# Mutating a minibinder against a glycyl-radical enzyme activating protein

A surface that mixes greasy side chains with charged ones poses a chemical problem: a binder gains by covering nonpolar atoms, but pays for stripping water from any polar group left without a partner. The site considered here, built from helix, strand and loop, was such a surface. It belonged to a Bacillota protein of the glycyl-radical enzyme activating protein family.

Target sequence: MKDEGLVFNIQRYSVHDGGGIRTIIFLKGCPLACPWCANPESRKVVKPAFWIKNGKKEIIGEWRKIDDLVNEVMRDEIFFRTSGGGVTISGGEVLMQADFAGNLLKEFYRLGVHTAIETTGAFPLDCVEKLTPYLNQVLFDLKIMDSNRASEVIGINVNNVKKNLEFLLTQKHIEVIPRVPLIPGYTTSTQNLEAIANYLKSLSIKEVHLLPFHQYGSSKYEYLGWNYTMKDVPTLTSTEIDNIKKIFEDKEVQTNIGGL

Starting minibinder, 84 residues: GDVQVIPIPRNAEGDRAAEAQSKIIIDMQRKYGRVEMHIDLEDERAYVDVEALRESMGDNPDAEEAARDLRESLRRLAAALEAR

Modelled complex:
């Protein structure tokens, strides 16, 4: 079992990635190519990298031992306990380090800390199974449902995404929260949103979180020396968001804007 | 940089102090969105990094206005909390 993993960030006092006050541990490694990614520094492989920030070379990714991570995160245990919060494992794609993520989650779960992950589910099912015994919640991203377009734009196999979501829904101890990033030009076509809404309805899912696109990671592309193609994409208007909400609500799927 | 200092008074001891501080932290993150902050529990202060918001927006022409709006909102919050 792996007792070290590659971590590129730890965000304390978050309220946006699960319930309550949470610490978010960001794991490096992501095989996806999403043009809108807010954590491009997590791509591609589970190896340290670097960027140039304000003229300085900074290393991205540090190998961390589970015991050290647990000790660091548990300094905030009082806030987890008093707010209904806990720990969330995110990053790039946590399933790229599934053995480590499972071992890390196991330690927090044993300590009585609420555990969550953020994932696209675009990996073989056995990766997901390593985590499920130690999860209270999964924030599950649904992006592009057309198989050809999903493969071409972001590099995912939609069948794996569906298989993993459906498996997670059988796990009665896990709260599954589907999320849809709302990205103009990529996820917000009526065809794609209706496909997601129909899929969620077919699974008897009653709520989806909608995550409007924001420019909050664009400077990271400069640090990496990468081309950022979303630079001129505007934020969604309230009218556009209302129209999108209606697509889901017409299928009896309630919407939550901004997520947790 | 532009760092705003928000009081997070304990107002009590033990878990009740943490509940009071948690409420302020949660309210800030919900009202102002995802903001980068550092909490010093012994100082009873939250340090909110407004410059981090501006930097995250890169060359976006709205970055200065967003930073200014956040700074003003945080200054009003700090004043309200200090008056208590």
């Amino acid at each position: 079992m792996k007792d070290e993993g590659l971590v590129f960030n730890i965000q304390r006092y978050s309220v946006h990635d699960g319930g309550g006050i949470r610490t978010i541990i960001f794991l490096k490694g992501c095989p996806l190519a999403c043009p809108w990614c807010a954590n491009p520094e997590s791509r591609k492989v589970v190896k340290p990298a670097f960027w140039i920030k304000n003229g300085k070379k900074e290393i991205i990714g540090e190998w961390r031992k589970i015991d050290d991570l647990v000790n660091e995160v548990m300094r905030d245990e009082i806030f987890f306990r008093t707010s209904g919060g806990g720990v969330t494992i995110s990053g790039g794609e946590v399933l790229m380090q599934a053995d480590f993520a499972g071992n890390l989650l196991k330690e927090f779960y044993r300590l009585g800390v609420h555990t969550a992950i953020e994932t696209t589910g675009a990996f073989p099912l056995d990766c997901v199974e390593k985590l499920t015994p130690y999860l209270n919640q999964v924030l599950f991203d649904l992006k592009i449902m057309d198989s050809n377009r999903a493969s071409e734009v972001i590099g995912i196999n939609v069948n794996n995404v569906k298989k993993n979501l459906e498996f997670l829904l059988t796990q009665k101890h896990i709260e599954v929260i589907p999320r849809v990033p709302l990205i103009p030009g990529y996820t917000t076509s009526t065809q794609n949103l209706e496909a997601i809404a129909n899929y969620l309805k077919s699974l008897s899912i009653k709520e989806v979180h909608l995550l409007p696109f924001h420019q909050y990671g664009s400077s990271k592309y400069e640090y990496l020396g990468w081309n950022y193609t979303m630079k001129d994409v505007p934020t969604l208007t309230s009218t556009e968001i209302d129209n999108i909400k209606k697509i889901f609500e017409d299928k009896e799927v309630q919407t939550n804007i901004g997520g947790l | 940089g532009d760092v705003q200092v928000i009081p997070i008074p304990r107002n009590a001891e033990g878990d009740r102090a943490a509940e009071a501080q948690s409420k302020i932290i949660i309210d800030m993150q919900r009202k102002y969105g995802r903001v980068e902050m550092h909490i010093d529990l012994e100082d009873e202060r939250a340090y909110v990094d407004v410059e981090a918001l501006r930097e995250s927006m890169g060359d976006n022409p709205d970055a200065e206005e967003a930073a200014r709006d956040l700074r003003e909102s945080l200054r009003r919050l700090a004043a309200a909390l200090e008056a208590r």

All structures and outcomes below were predicted by computer, and none was measured. Each variant was made from, and compared with, the best design so far.

## I39L

Binder I39, in the second strand, had no assignable contacts, because the starting design could not be placed reliably on the target. The predicted outcome of I39L was no real change in binding. The variant's position was uncertain too, so rearranging this side chain's branches apparently settled little. The mutation was not kept.

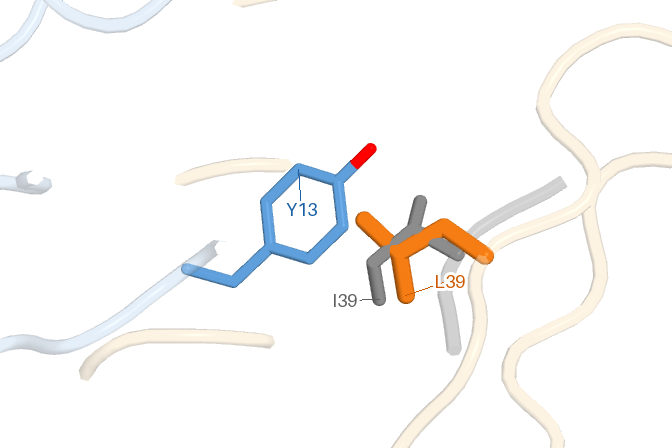
I39L beside target Y13, with the old side chain in gray, the new one in orange and target residues in blue. Throughout, dashed lines are the polar contacts of just the one model drawn; the discussion ignores those that don't recur across predictions.

## Q29P

Binder Q29 lay in the first helix, its partners still undefined. After Q29P, the binder was expected to lose affinity relative to the starting design. No dependable complex emerged, but proline lacks a backbone amide hydrogen and may have disrupted the helix. Glutamine stayed.

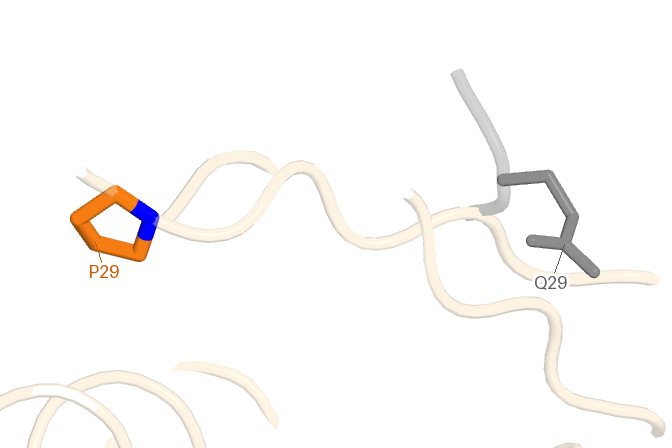
Q29P, with the old binder overlaid on the new pose and no target residue near enough to draw.

## E19D/L53H

This variant shortened binder E19 in the first helix and put histidine in place of L53 in the second; neither had known contacts. Against the starting design, the pair was computed to be worse and was dropped. With no trustworthy placement, contacts offered no explanation, and neither mutation could be singled out.

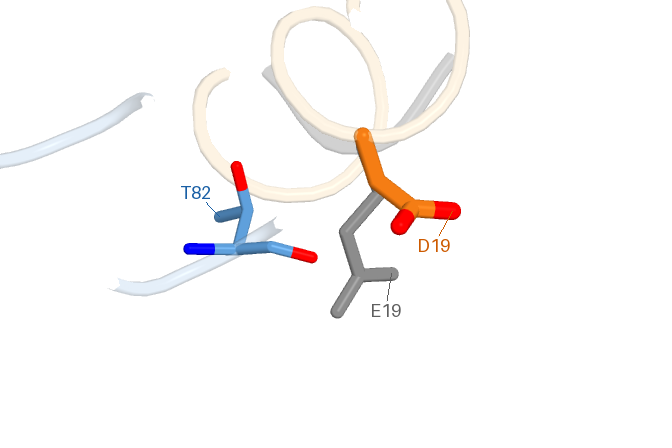
E19D shown with target T82.

## E19Q

Here binder E19, in the first helix and still without an assigned partner, exchanged its carboxylate for an amide. The binder bearing E19Q was predicted to engage the target about as tightly as the starting design. Its placement remained unresolved, and the charge seemed to matter little in this background. Glutamate was retained.

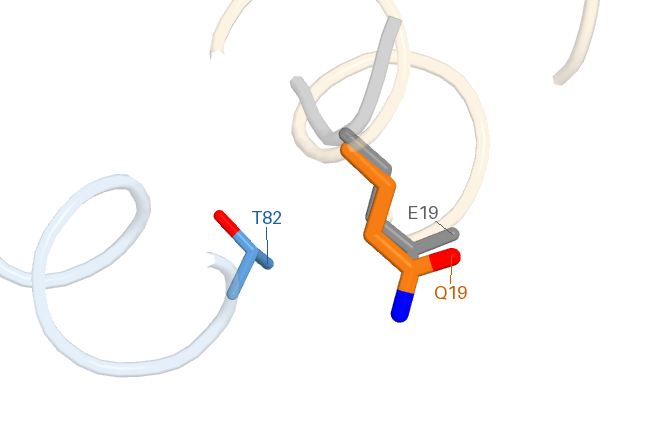
E19Q shown with target T82.

## I25S

Binder I25, a nonpolar first-helix residue with undetermined contacts, became serine. The modelled result was a loss of binding, and I25S was set aside. No reliable interface showed why, though a small hydroxyl-bearing side chain probably offered less hydrophobic packing, within the binder or toward the target.

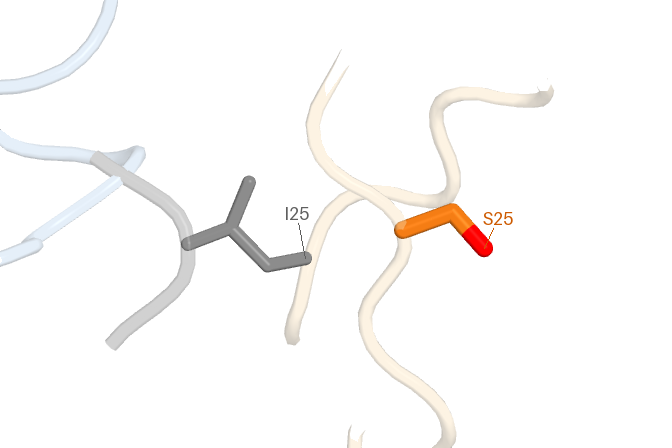
I25S, with the old binder superimposed on the new pose and no target residue within drawing range.

## I8M

Binder I8 sat in a loop and likewise had no established partner. With methionine there, the binder showed a large predicted gain in affinity over the starting design. The complex could now be modelled with confidence, and M8 rested against target I78. Methionine is longer than isoleucine, unbranched and flexible, which plausibly let it reach this nonpolar spot on the target helix. The I8M variant became the best design so far.

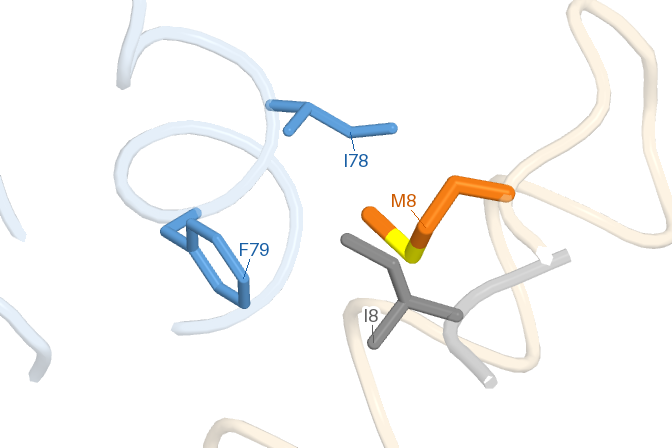
I8M with target I78 and F79, the old binder overlaid on the new pose.

## I25V

In the I8M design, I25 of the binder's first helix nestled against target Y13 and I21. Compared with that design, I25V was computed to be far worse, and the binder no longer had a well-defined position. Valine keeps the branching and hydrophobicity but is a carbon shorter. Together with I25S, this suggested that the position needed enough nonpolar bulk to fill its space. Isoleucine stayed.

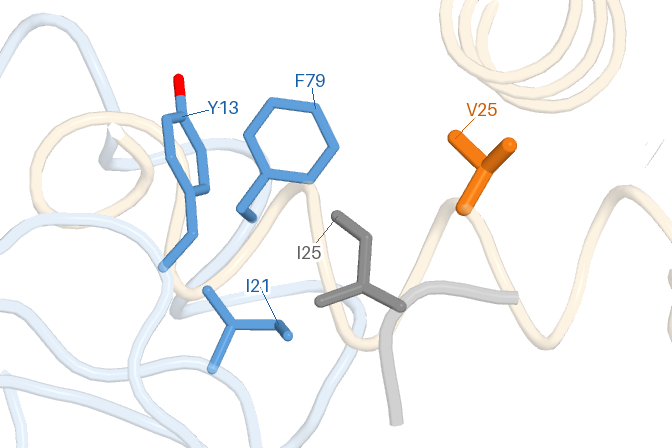
I25V placed on the earlier design's pose, with target Y13, I21 and F79.

## S22A/E55R

Binder S22, in the first helix, touched target I21, while binder E55, in the second, made no lasting target contact. The binder bearing S22A/E55R was predicted to engage the target more tightly than the best design so far. A22 still met target I21, and R55 found no steady partner there.

Alanine favors helices and spares a nonpolar contact the cost of burying a hydroxyl, making it an attractive explanation. However, the charge reversal could have altered the binder's fold or electrostatics, and no variant separated the mutations. Both were carried forward with I8M.

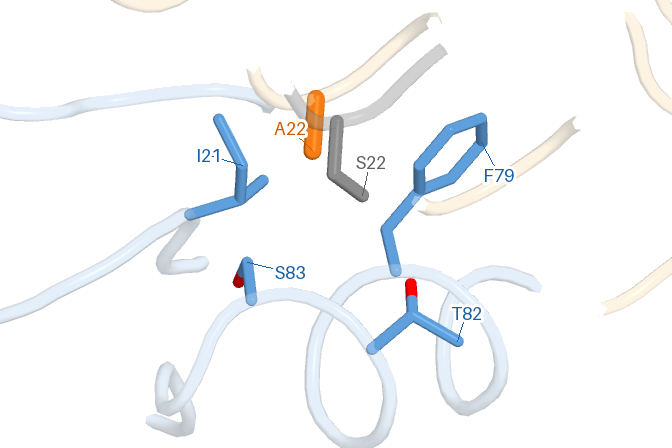
S22A among target I21, F79, T82 and S83.

## I39S

Binder I39, in the second strand, now leaned on target Y13 and made a backbone hydrogen bond to target R12. The predicted outcome of I39S was a large loss of binding, so it was discarded. The variant could not be docked with confidence. Serine has the same backbone groups, so the likelier cause was lost packing against the tyrosine ring. That also fitted the neutral result with leucine, although leucine was tried before the binder had a defined pose.

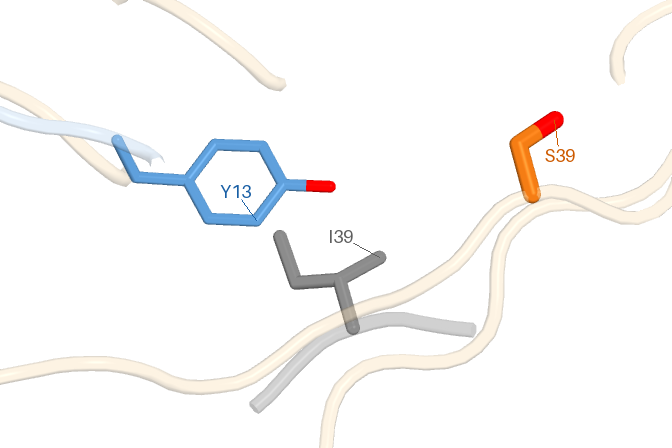
I39S superimposed on the earlier design's pose, beside target Y13.

## D15E

Binder D15, in the first helix, formed a salt bridge with target R81. After D15E, the expected affinity fell far below that of the best design so far, and the binding mode became uncertain. Since the charge was unchanged, geometry was the probable cause: an extra methylene could have carried the carboxylate out of line with the arginine. Aspartate was kept.

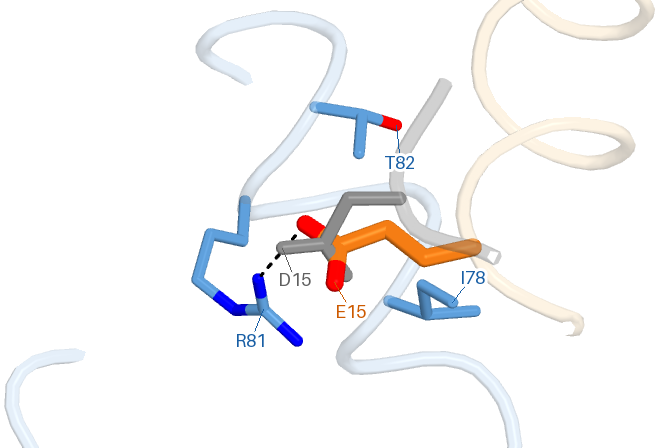
D15E with target I78, R81 and T82.

## E19D/R34K

Binder E19, in the first helix, only grazed target T82. Binder R34, in a loop, lay against target H16 and formed a salt bridge with target D17. Set against the best design so far, E19D/R34K was modelled as far worse and was not adopted.

D19 still brushed target T82 and K34 still met target H16, but the salt bridge was gone. Lysine's compact amine may have been unable to reproduce the reach and planar hydrogen bonding of arginine. Yet E19D, never tested alone, had also been part of an earlier unfavorable pair and could have contributed.

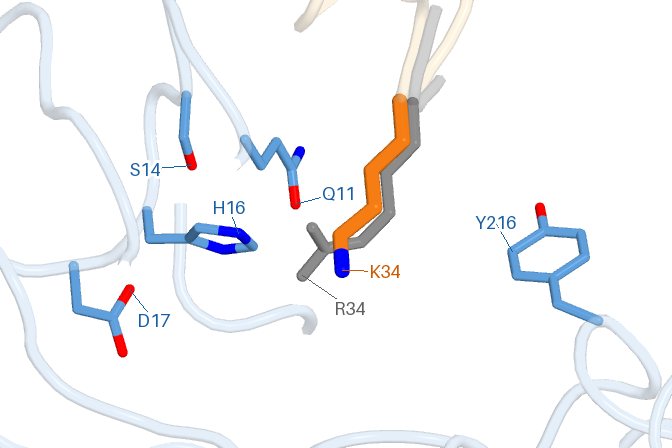
R34K with target Q11, S14, H16, D17 and Y216.

## A18S

The methyl group of binder A18, in the first helix, was tucked among target I78, F79 and T82. The binder bearing A18S was predicted to hold the target much less tightly than the best design so far. S18 touched only target I78, while binder E19 came to rest on target T82. A hydroxyl was probably costly in this largely nonpolar niche and may have shifted the helix. Alanine remained.

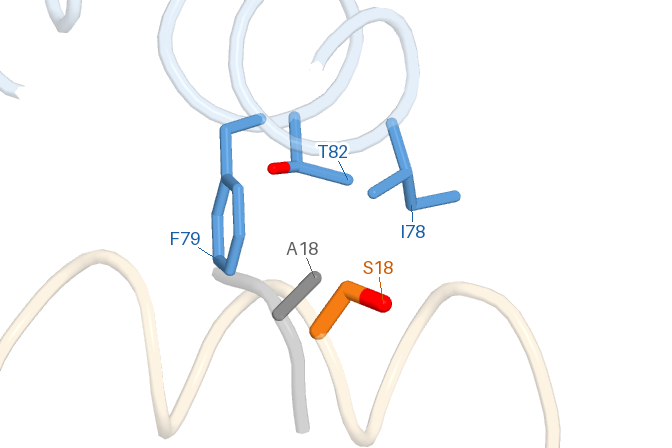
A18S among target I78, F79 and T82.

## M37E

Binder M37 reached from a loop to target Y13. Replacing it with glutamate brought a large computed loss of binding and left no credible placement. Sulfur and hydrocarbon sit comfortably against an aromatic ring, whereas a carboxylate there would presumably have shed water with little compensation. Methionine was retained.

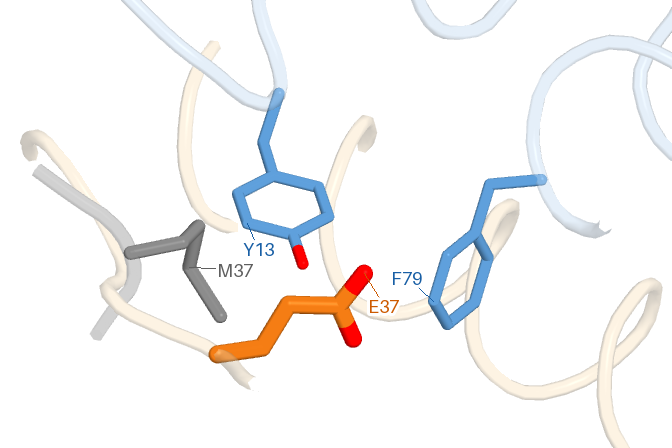
M37E overlaid on the earlier design's pose, with target Y13 and F79.

## M28L

Binder M28, in the first helix, had no persistent contact with the target. After M28L, the binder was predicted to gain affinity over the best design so far. L28 had no persistent contact either, so the interface did not explain the result. Leucine may have steadied the helix or its packing within the binder. The mutation was carried forward with I8M/S22A/E55R.

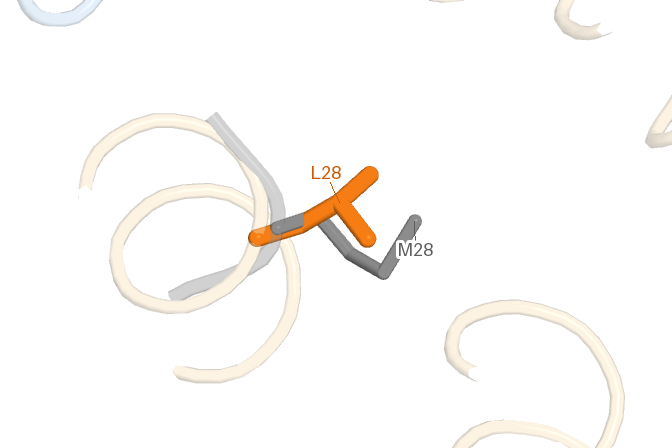
M28L, with no target residue close enough to appear.

## L41S

Binder L41, in the second strand, pressed against target F79 and made a backbone hydrogen bond to target R75. Relative to the best design so far, L41S came out far worse in the prediction, with no reliable binding mode. As at binder position 39, a large nonpolar side chain had likely anchored the strand where its backbone could bond. Leucine stayed.

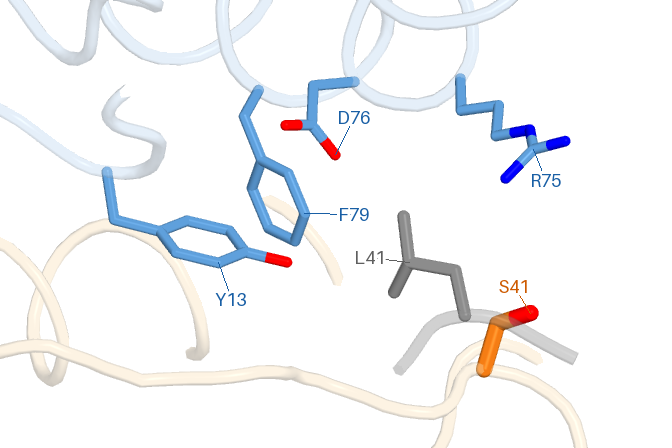
L41S with target Y13, R75, D76 and F79.

## E19S/A22L

Both mutations fell in the binder's first helix, where E19 skimmed target T82 and A22 sat against target I21. The binder bearing E19S/A22L was expected to engage the target far less tightly than the best design so far, and its position became indeterminate. Leucine may have overfilled a space that had accommodated serine and alanine, although a contribution from E19S could not be excluded. Neither was kept.

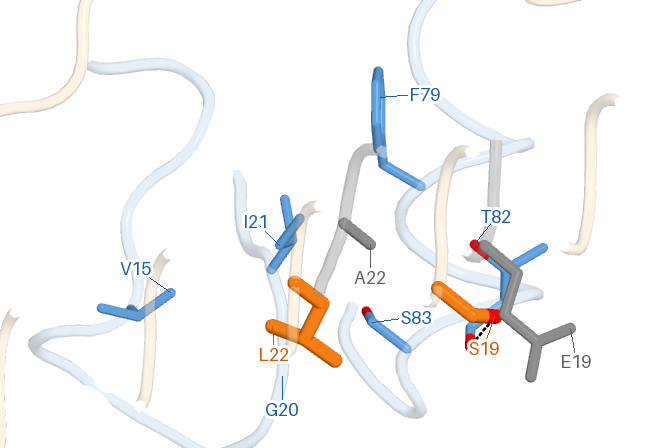
E19S/A22L with target V15, G20, I21, F79, T82 and S83.

## Q21F

Binder Q21, in the first helix, lay alongside target F79. The predicted outcome of Q21F was a large loss of binding, and glutamine was retained. F21 still touched target F79, but binder M8 lost its contact with target I78. The rigid ring may have crowded the patch and displaced the methionine, a reminder that added hydrophobic bulk can cost a neighbor its contact.

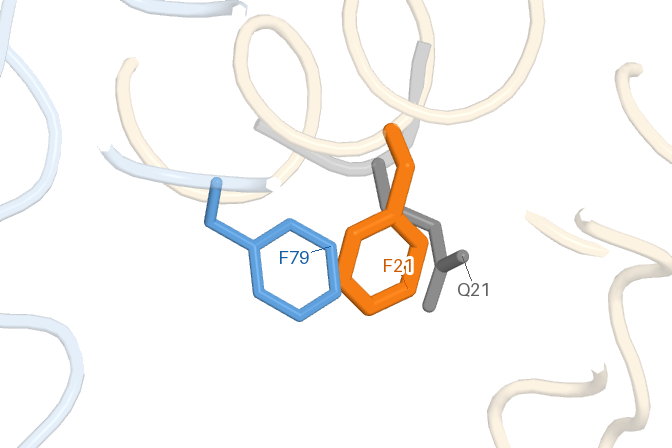
Q21F beside target F79.

## The final design: I8M/S22A/M28L/E55R

The best design overall carried I8M/S22A/M28L/E55R. It was predicted to bind far better than the starting design, through a confidently modelled interface.

Final sequence: GDVQVIPMPRNAEGDRAAEAQAKIIIDLQRKYGRVEMHIDLEDERAYVDVEALRRSMGDNPDAEEAARDLRESLRRLAAALEAR

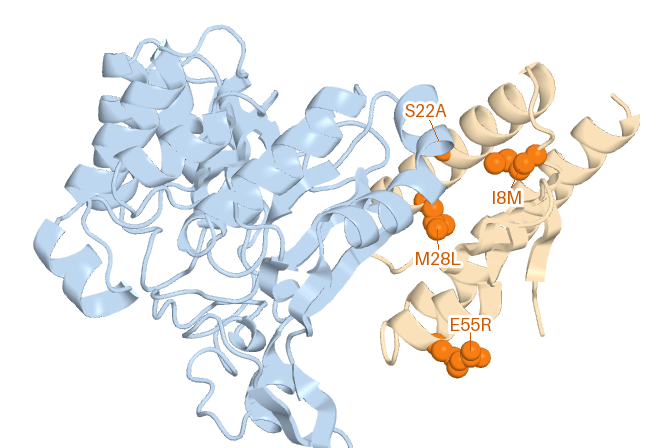
The whole final complex, with the target in pale blue, the binder in pale orange and the side chains of I8M/S22A/M28L/E55R as orange spheres.

## What this target wanted from a binder

The predictions favored closely fitted, mostly nonpolar packing. Around target I78, F79 and T82, that meant a flexible methionine at binder position 8, a small alanine at 18, glutamine over phenylalanine at 21, and leucine at 41. Around target Y13, V15 and I21, it meant sizeable hydrophobic side chains at binder positions 25, 37 and 39, and probably a small one at 22. Binder I26 also covered target V15 and I21 but was never varied.

Polar contacts completed the modelled interface. Binder D15 paired with target R81, and aspartate was preferred there over glutamate. Binder R34 paired with target D17 and hydrogen-bonded to target Q11, making arginine the safer choice. Binder Q29 bonded to the backbone of target Y13, while binder I39 and L41 made backbone hydrogen bonds to target R12 and R75, respectively. Binder L28 and R55 were kept without steady target contacts, and only L28 was shown to help the prediction on its own.

The predictions disfavored hydroxyls or charges in place of nonpolar packing residues, proline at binder position 29, and extra bulk at 21 and possibly 22. They also argued against assuming that a conservative mutation is safe: at binder positions 15 and 25, a single carbon more or less brought a large loss in predicted binding.